The target is a bacterial RNA 2',3'-cyclic phosphodiesterase.

Target sequence: MRLRLFIALPLTSGLKKKVIFLEEKIEKKIGFKLNWIKPENLHLTLLFLGYLSFDDFLKINQIFDNFPWNEERFLKAFQLKIKKIDFGPPGKNSMIWLYLEKDKRLEELKNKFEEILEEMKINYKKEEREFLPHINLCRLKNKKINQEIREELNWGVIFNKIILFESTLKKEGAEYTPHKIIELKEITNL

Starting nanobody, numbered sequentially along the chain: QVQLVESGGGLVQAGGSLRLSCAASGRTDSIFYMGWFRQAPGKERDIVAAIFLRNGRTYYADSVKGRFTISRDNAKNTVYLQMNSLKPEDTAVYYCNAGGSSISPKRDGDSWGQGTQVTVSS

Computed backbone of the complex, before any changes:
Amino acid sequence: MRLRLFIALPLTSGLKKKVIFLEEKIEKKIGFKLNWIKPENLHLTLLFLGYLSFDDFLKINQIFDNFPWNEERFLKAFQLKIKKIDFGPPGKNSMIWLYLEKDKRLEELKNKFEEILEEMKINYKKEEREFLPHINLCRLKNKKINQEIREELNWGVIFNKIILFESTLKKEGAEYTPHKIIELKEITNL
Amino acid sequence: QVQLVESGGGLVQAGGSLRLSCAASGRTDSIFYMGWFRQAPGKERDIVAAIFLRNGRTYYADSVKGRFTISRDNAKNTVYLQMNSLKPEDTAVYYCNAGGSSISPKRDGDSWGQGTQVTVSS
């Protein structure tokens, strides 16, 4: 058995109405409906792990259990800004993304996970390109959109959980099953 | 803490059947999957079967597919391993395993039972 796994920070409910409004605005501009990812499935992907064996899944569970979550750089919630909505990834434009600002702590978290995965010899496809934090709203598949959809934003967002997700394909789209949940909090003094 | 209690091991002739049980107690609301591992003398502990409690999805090692069946009783937080057509190479100590979620700042690891011996004679 193989599990399709990724590590992500789920979007909290506070932005769902703003996202739906933007999606409706885009549909009005382009003149047709899109298959938007359900609001409850919106997330910032930290690492895409791909299809892994059940044995590798057990190792990833161990990584979550033994990760240095007690370090302030990893334990504190992330406060980030969503900068724009536009097509993504750049150059391919196969999706519609919310683009987030770059964040050093987020990049350090990603790099630490990658370091440990490599130490444990888990065979995931390492992303060699620059990390572009984003939230995917829609996969376009074969639909063509000739209109520009870019809009500058300045939305504050708080991510307070890190989750190991499994993705499974269902009739209605992808279903995400959480396997490990880390609740982040503000660390003021120890 | 999650406590796991295994039962149902024993001695059986080749071609026979056994049913293992594993009951979970304690903080069971955080368990995402339960499974069975086995360890033969001088070997590492290997996965046998697992069941994901939220969606009922199952996993089987290739060596046991079609012979072993994992199932659950959600009301009792209990999983079962029905072992049919047993072979001498199935001889091992069988361990129940439960995988829990981590919750910040406290992180819970996986829980293991005490193990139950299964011996398959030729």

All structures and outcomes here are computed predictions, with no experimental check.

## Round 1: R57D

R57D, in CDR2, is predicted to be strongly advantageous and is carried forward. Arg57 forms a salt bridge with the target's Glu166, whereas Asp57 rests against target Met1. The nanobody repositions: its Arg54 takes over the salt bridge, and its Ser101 and Ser102 gain hydrogen bonds to the backbone of target Pro178 and His179. The benefit may lie in this rearrangement more than in the aspartate's own contact.

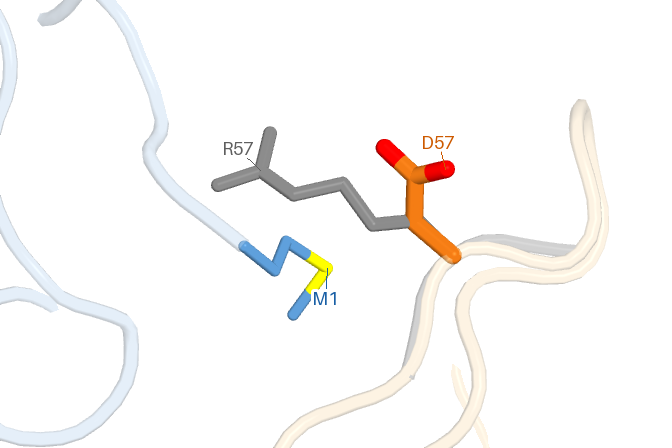
R57D beside target Met1, with the old binder overlaid on the new pose (old side chain gray, new orange, target residues blue). Each close-up shows one of several predicted models, with close polar atoms joined by dashes; the text goes by what most predictions agree on, which may be fewer bonds.

## Round 2: Y33G/S101T

Y33G/S101T ranks far below the best design so far. No reliable binding arrangement emerges. Glycine removes the CDR1 ring that covers target Phe54 and Phe57, a plausible cause, though the CDR3 threonine is not tested separately.

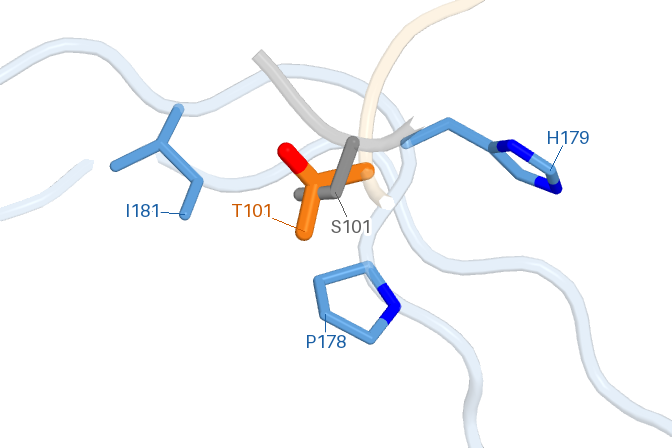
S101T with target Pro178, His179 and Ile181.

## Round 3: D57G/Y59F/I103T/S104A

The calculation disfavors D57G/Y59F/I103T/S104A. The binder's Phe59 and Thr103 keep their predecessors' contacts, but Gly57 only grazes target Met1. Ala104 retains backbone pairing with target Ile181 while losing serine's hydrogen bond to Asp65 and contact with Phe64. Any of these changes could contribute.

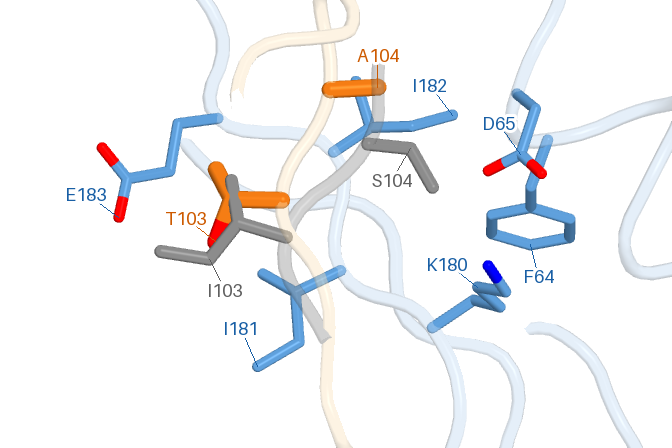
S104A and I103T with target Phe64, Asp65 and Lys180 through Glu183.

## Round 4: S102I

S102I is predicted to be highly deleterious. In CDR3, Ser102 pairs with the backbone of target His179 and Ile181 and hydrogen-bonds to Lys180. Ile102 trades all this for side-chain contact with Ile181, and its neighbors at 101 and 103 lose contacts too. In this arrangement, a bulky, branched residue seems to disrupt the loop's pairing with the target strand.

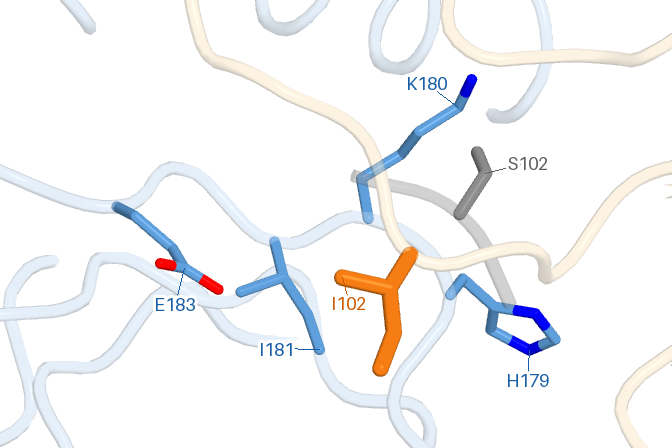
S102I with target His179, Lys180, Ile181 and Glu183.

## Round 5: S102I/S104G

S102I/S104G also ranks much lower. The model cannot place this nanobody with confidence. Glycine removes the side chain that reaches target Phe64 and Asp65, and it does not rescue the isoleucine.

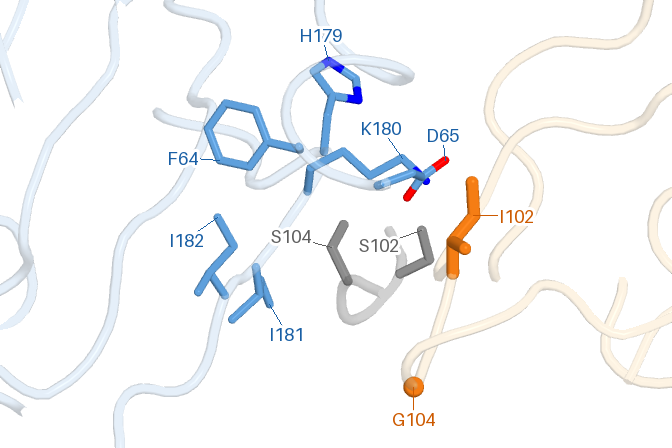
S104G and S102I, overlaid on the earlier design's pose, with target Phe64, Asp65 and His179 through Ile182.

## Round 6: S102Q

S102Q is predicted to be harmful, though less so than isoleucine. Gln102 preserves serine's hydrogen bonds to target His179 and Lys180 but loses the backbone pairing with Ile181. Polarity alone appears insufficient here, and serine's small size probably matters.

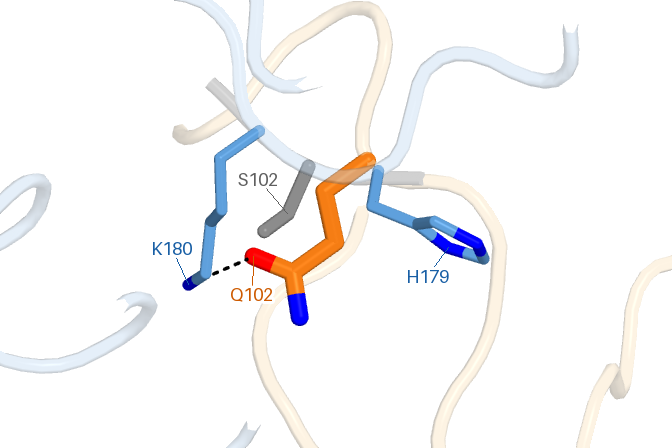
S102Q with target His179 and Lys180.

## Round 7: F52N/D57R/I103T/P105G

F52N/D57R/I103T/P105G is predicted to be severely damaging. No dependable complex results. The set removes a CDR2 ring lying against target Met1 and Leu3, reverses the helpful round 1 mutation and probably loosens CDR3, so the cause cannot be singled out.

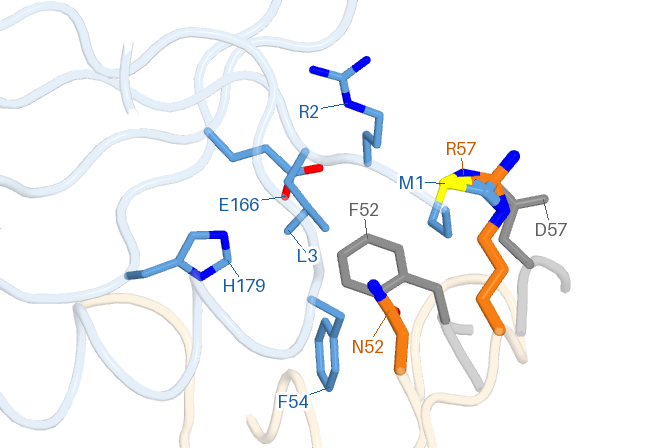
F52N and D57R with target Met1, Arg2, Leu3, Phe54, Glu166 and His179.

## Round 8: Y33I/I103V

Y33I/I103V ranks lower than the best design so far. Ile33 keeps tyrosine's contact with target Phe57 and reaches His179, but leaves Phe54. The shorter Val103 no longer holds against target Glu183, and framework Phe37 loses target Leu58. Both mutations keep a hydrophobic side chain, so shape and reach may be what is missing.

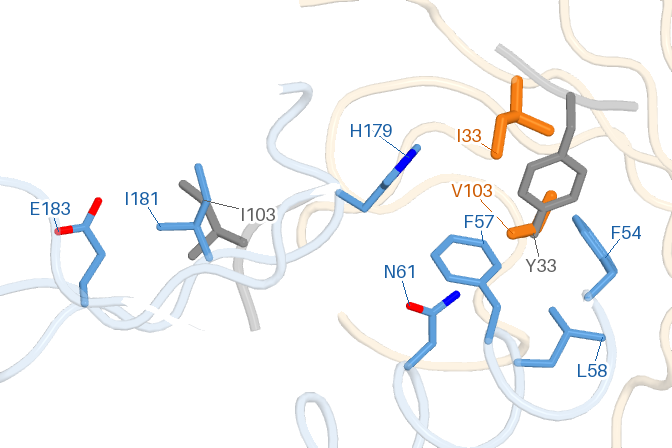
Y33I and I103V with target Phe54, Phe57, Leu58, Asn61, His179, Ile181 and Glu183.

## Round 9: G100N

G100N, in CDR3, is predicted to be neutral and is not kept. Gly100 only brushes target His179, while Asn100 makes a backbone hydrogen bond to Lys180. As the binder resettles, its Phe32 and Phe52 gain contacts but Ser101 and Ser102 lose hydrogen bonds, changes that seem to cancel.

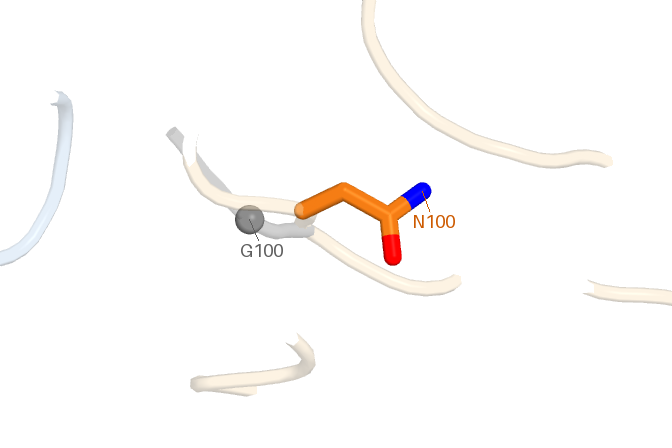
G100N, with the old binder overlaid on the new pose and no target residue near enough to draw.

## Round 10: S101I

S101I is predicted to be tolerated, with no gain that would carry it forward. Serine's hydrogen bond to the backbone of target Pro178 gives way to nonpolar contact with Pro178 and Ile181. This site apparently accepts either chemistry.

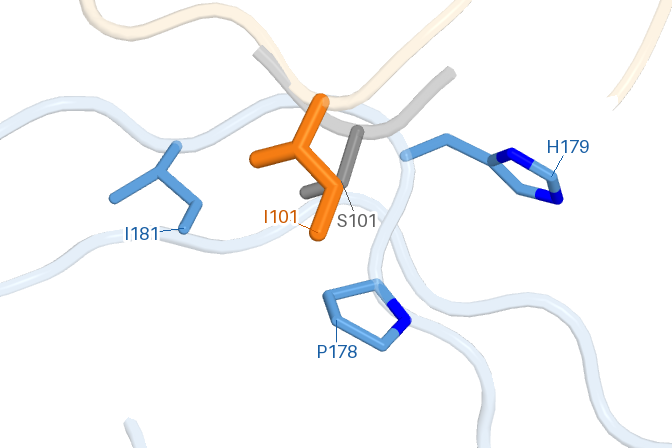
S101I with target Pro178, His179 and Ile181.

## Round 11: Y33L/G99Q/S101T/P105R

The calculation strongly favors Y33L/G99Q/S101T/P105R, which becomes the best design so far. Leu33 keeps target Phe54 but gives up Phe57, which the binder's Phe52 picks up along with His179 as the complex rearranges. Gln99 lightly contacts target Leu58, Asn61, Asp65 and Lys180, where glycine made no steady contact. Thr101 swaps the bond to target Pro178 for contact with Ile181, and Arg105, unlike proline, hydrogen-bonds to the backbone of target Trp69 and Glu183. The binder's Arg54 loses its salt bridge. No one mutation can take the credit.

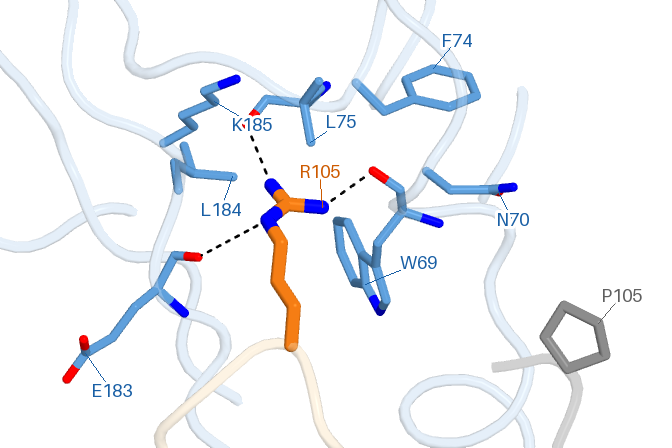
P105R, with the old binder overlaid on the new pose, among target Trp69, Asn70, Phe74, Leu75 and Glu183 through Lys185.

## Round 12: R105L/D110L

R105L/D110L ranks about level with the best design so far and is set aside. Leu105 loses arginine's hydrogen bonds, while Leu110 removes a negative charge close to target Asp65. Either both positions matter little, or relief of repulsion offsets the lost bonds.

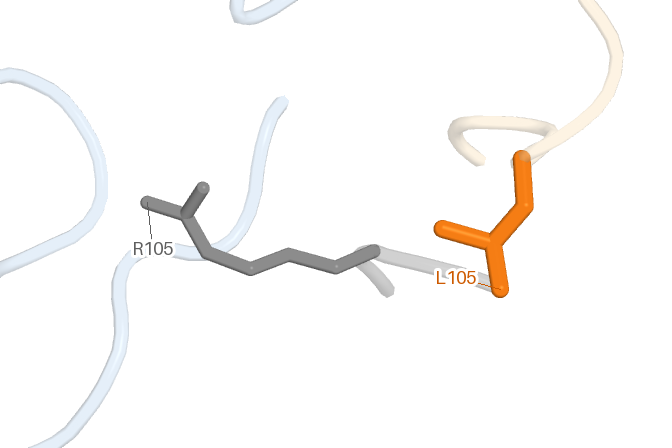
R105L, with the old binder overlaid on the new pose and no target residue within drawing range.

## Round 13: R54G

R54G is predicted to be harmless but is not adopted. The binder's Arg54 now only skims target Thr177, so glycine probably has little to lose.

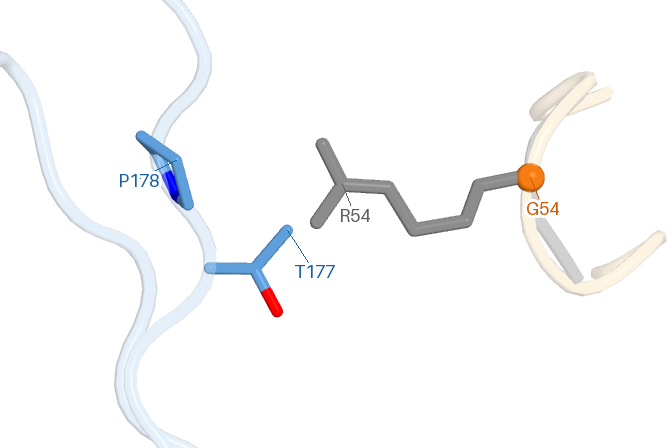
R54G with target Thr177 and Pro178.

## Round 14: Y59G/D110S

Y59G/D110S is predicted to be very damaging. In CDR2, Tyr59 covers target Met1 and Phe54, and glycine leaves only a faint contact with Met1. Ser110 removes the like charge near target Asp65. The missing ring is the likelier cause, although it is not isolated.

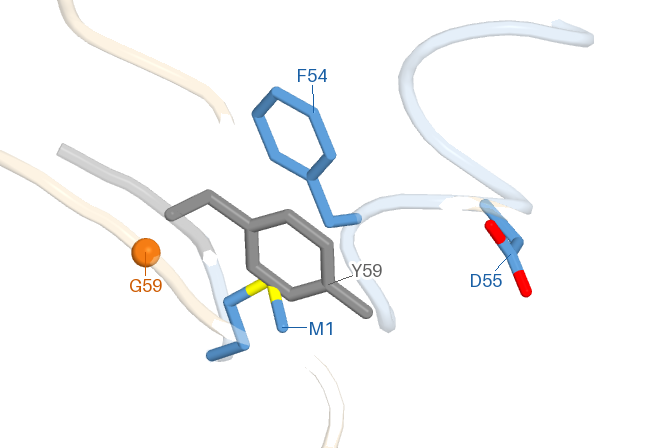
Y59G with target Met1, Phe54 and Asp55.

## Round 15: T58I/G109Y

T58I/G109Y leaves the ranking about unchanged and is not retained. Binder position 58 stays marginal to target Met1. Tyr109 leans against target Asp65, which glycine hardly reaches, and adds a backbone hydrogen bond to Lys180. The contacts do not explain why this brings no benefit.

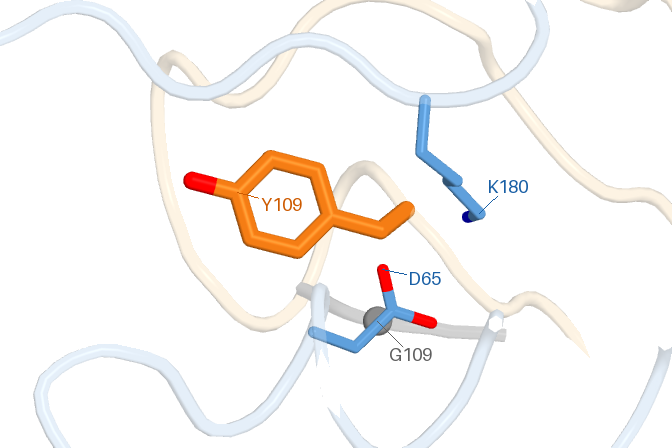
G109Y with target Asp65 and Lys180.

## Round 16: S102I/D110S

S102I/D110S is predicted to be beneficial and is carried forward. Unlike in round 4, Ser102 now makes only glancing contacts, so it has no strand pairing to lose. Ile102 lies against target Ile181 and Glu183, and the binder's Ile103 gains backbone pairing with Glu183. Ser110 presumably eases repulsion from target Asp65. The mutations share the result, but the altered loop position likely explains why isoleucine now fits.

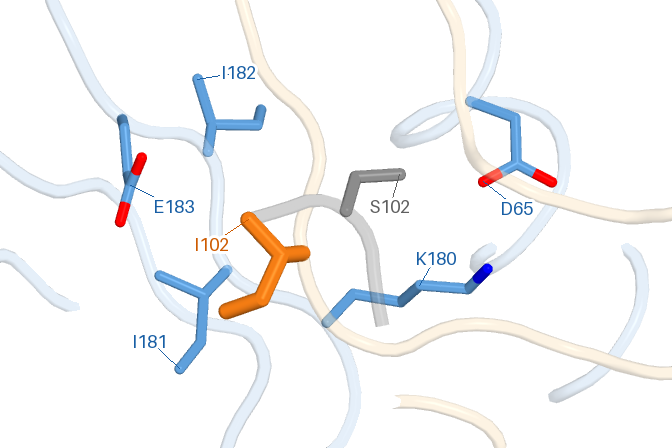
S102I with target Asp65 and Lys180 through Glu183.

## Round 17: F52L

F52L ranks far lower than the best design so far. The binder's Phe52 spans target Met1, Phe54, Phe57 and His179, whereas leucine reaches only Met1. Framework Phe37 and Ile47 also lose target Leu58 and Phe54, respectively. The broad aromatic ring seems to seat this whole face of the nanobody.

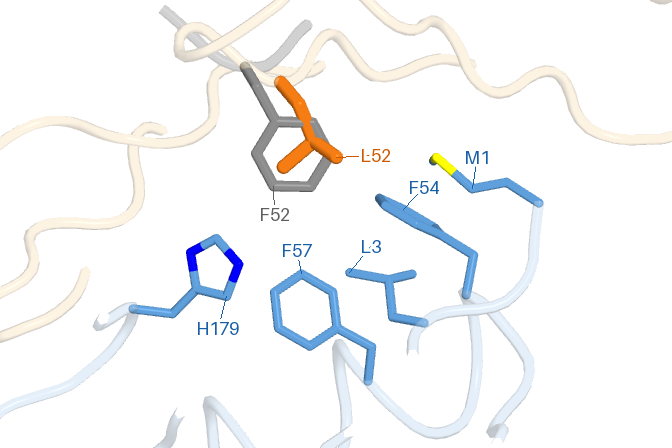
F52L with target Met1, Leu3, Phe54, Phe57 and His179.

## Round 18: F32D/L33D/T58K/Y59F

F32D/L33D/T58K/Y59F is heavily disfavored by the calculation. The binder has no convincing placement. The aspartates replace CDR1 residues that cover target Phe54, Phe57, His179 and Lys180. Burying charge on this largely nonpolar patch is probably costly, though the CDR2 mutations may contribute.

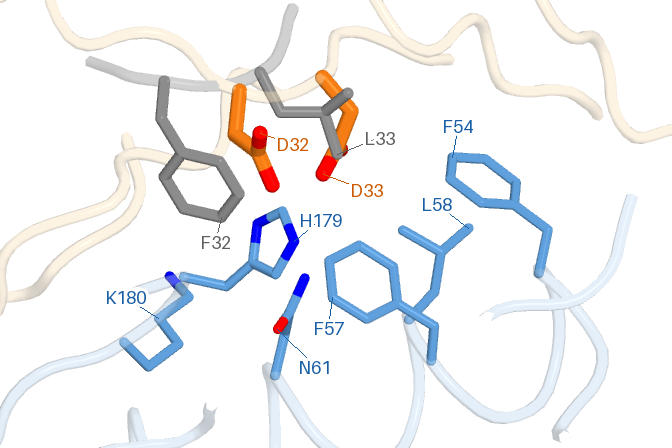
F32D and L33D with target Phe54, Phe57, Leu58, Asn61, His179 and Lys180.

## What the target wants

The best design overall comes from round 16 and carries Y33L/R57D/G99Q/S101T/S102I/P105R/D110S. It ranks far above the start, with a confidently predicted interface.

Final sequence: QVQLVESGGGLVQAGGSLRLSCAASGRTDSIFLMGWFRQAPGKERDIVAAIFLRNGDTYYADSVKGRFTISRDNAKNTVYLQMNSLKPEDTAVYYCNAQGTIISRKRDGSSWGQGTQVTVSS

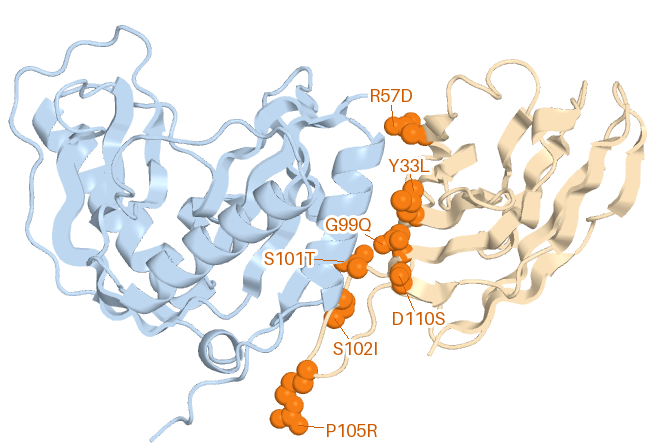
The whole final complex, with the target pale blue, the binder pale orange and side chains that differ from the start as orange spheres.

The predictions favor hydrophobic cover over target Met1, Phe54, Phe57 and Leu58. The clearest preference is for an aromatic ring at binder position 52, supported by Phe32, Leu33 and Tyr59 and by framework Phe37, Ile47 and Ala50. Aspartate is favored over arginine at binder position 57, at least in the starting design.

They also favor a CDR3 that runs along the target strand from His179 to Glu183. The binder's Thr101 and Ile103 pair with its backbone, Ile102 adds nonpolar contact, and Gln99, Gly100 and Gly109 hydrogen-bond to target Lys180. Binder position 102 suits a small polar residue when it makes the backbone pairing itself, and accepts isoleucine once its neighbors do. An uncharged residue at 110 looks sensible near target Asp65, while the binder's Arg54 and Arg105 appear replaceable.

The calculations argue against stripping or charging the hydrophobic face, and against breaking CDR3's strand pairing. A mutation's predicted effect can also depend on how the loop sits, so it is worth retesting after the binder moves.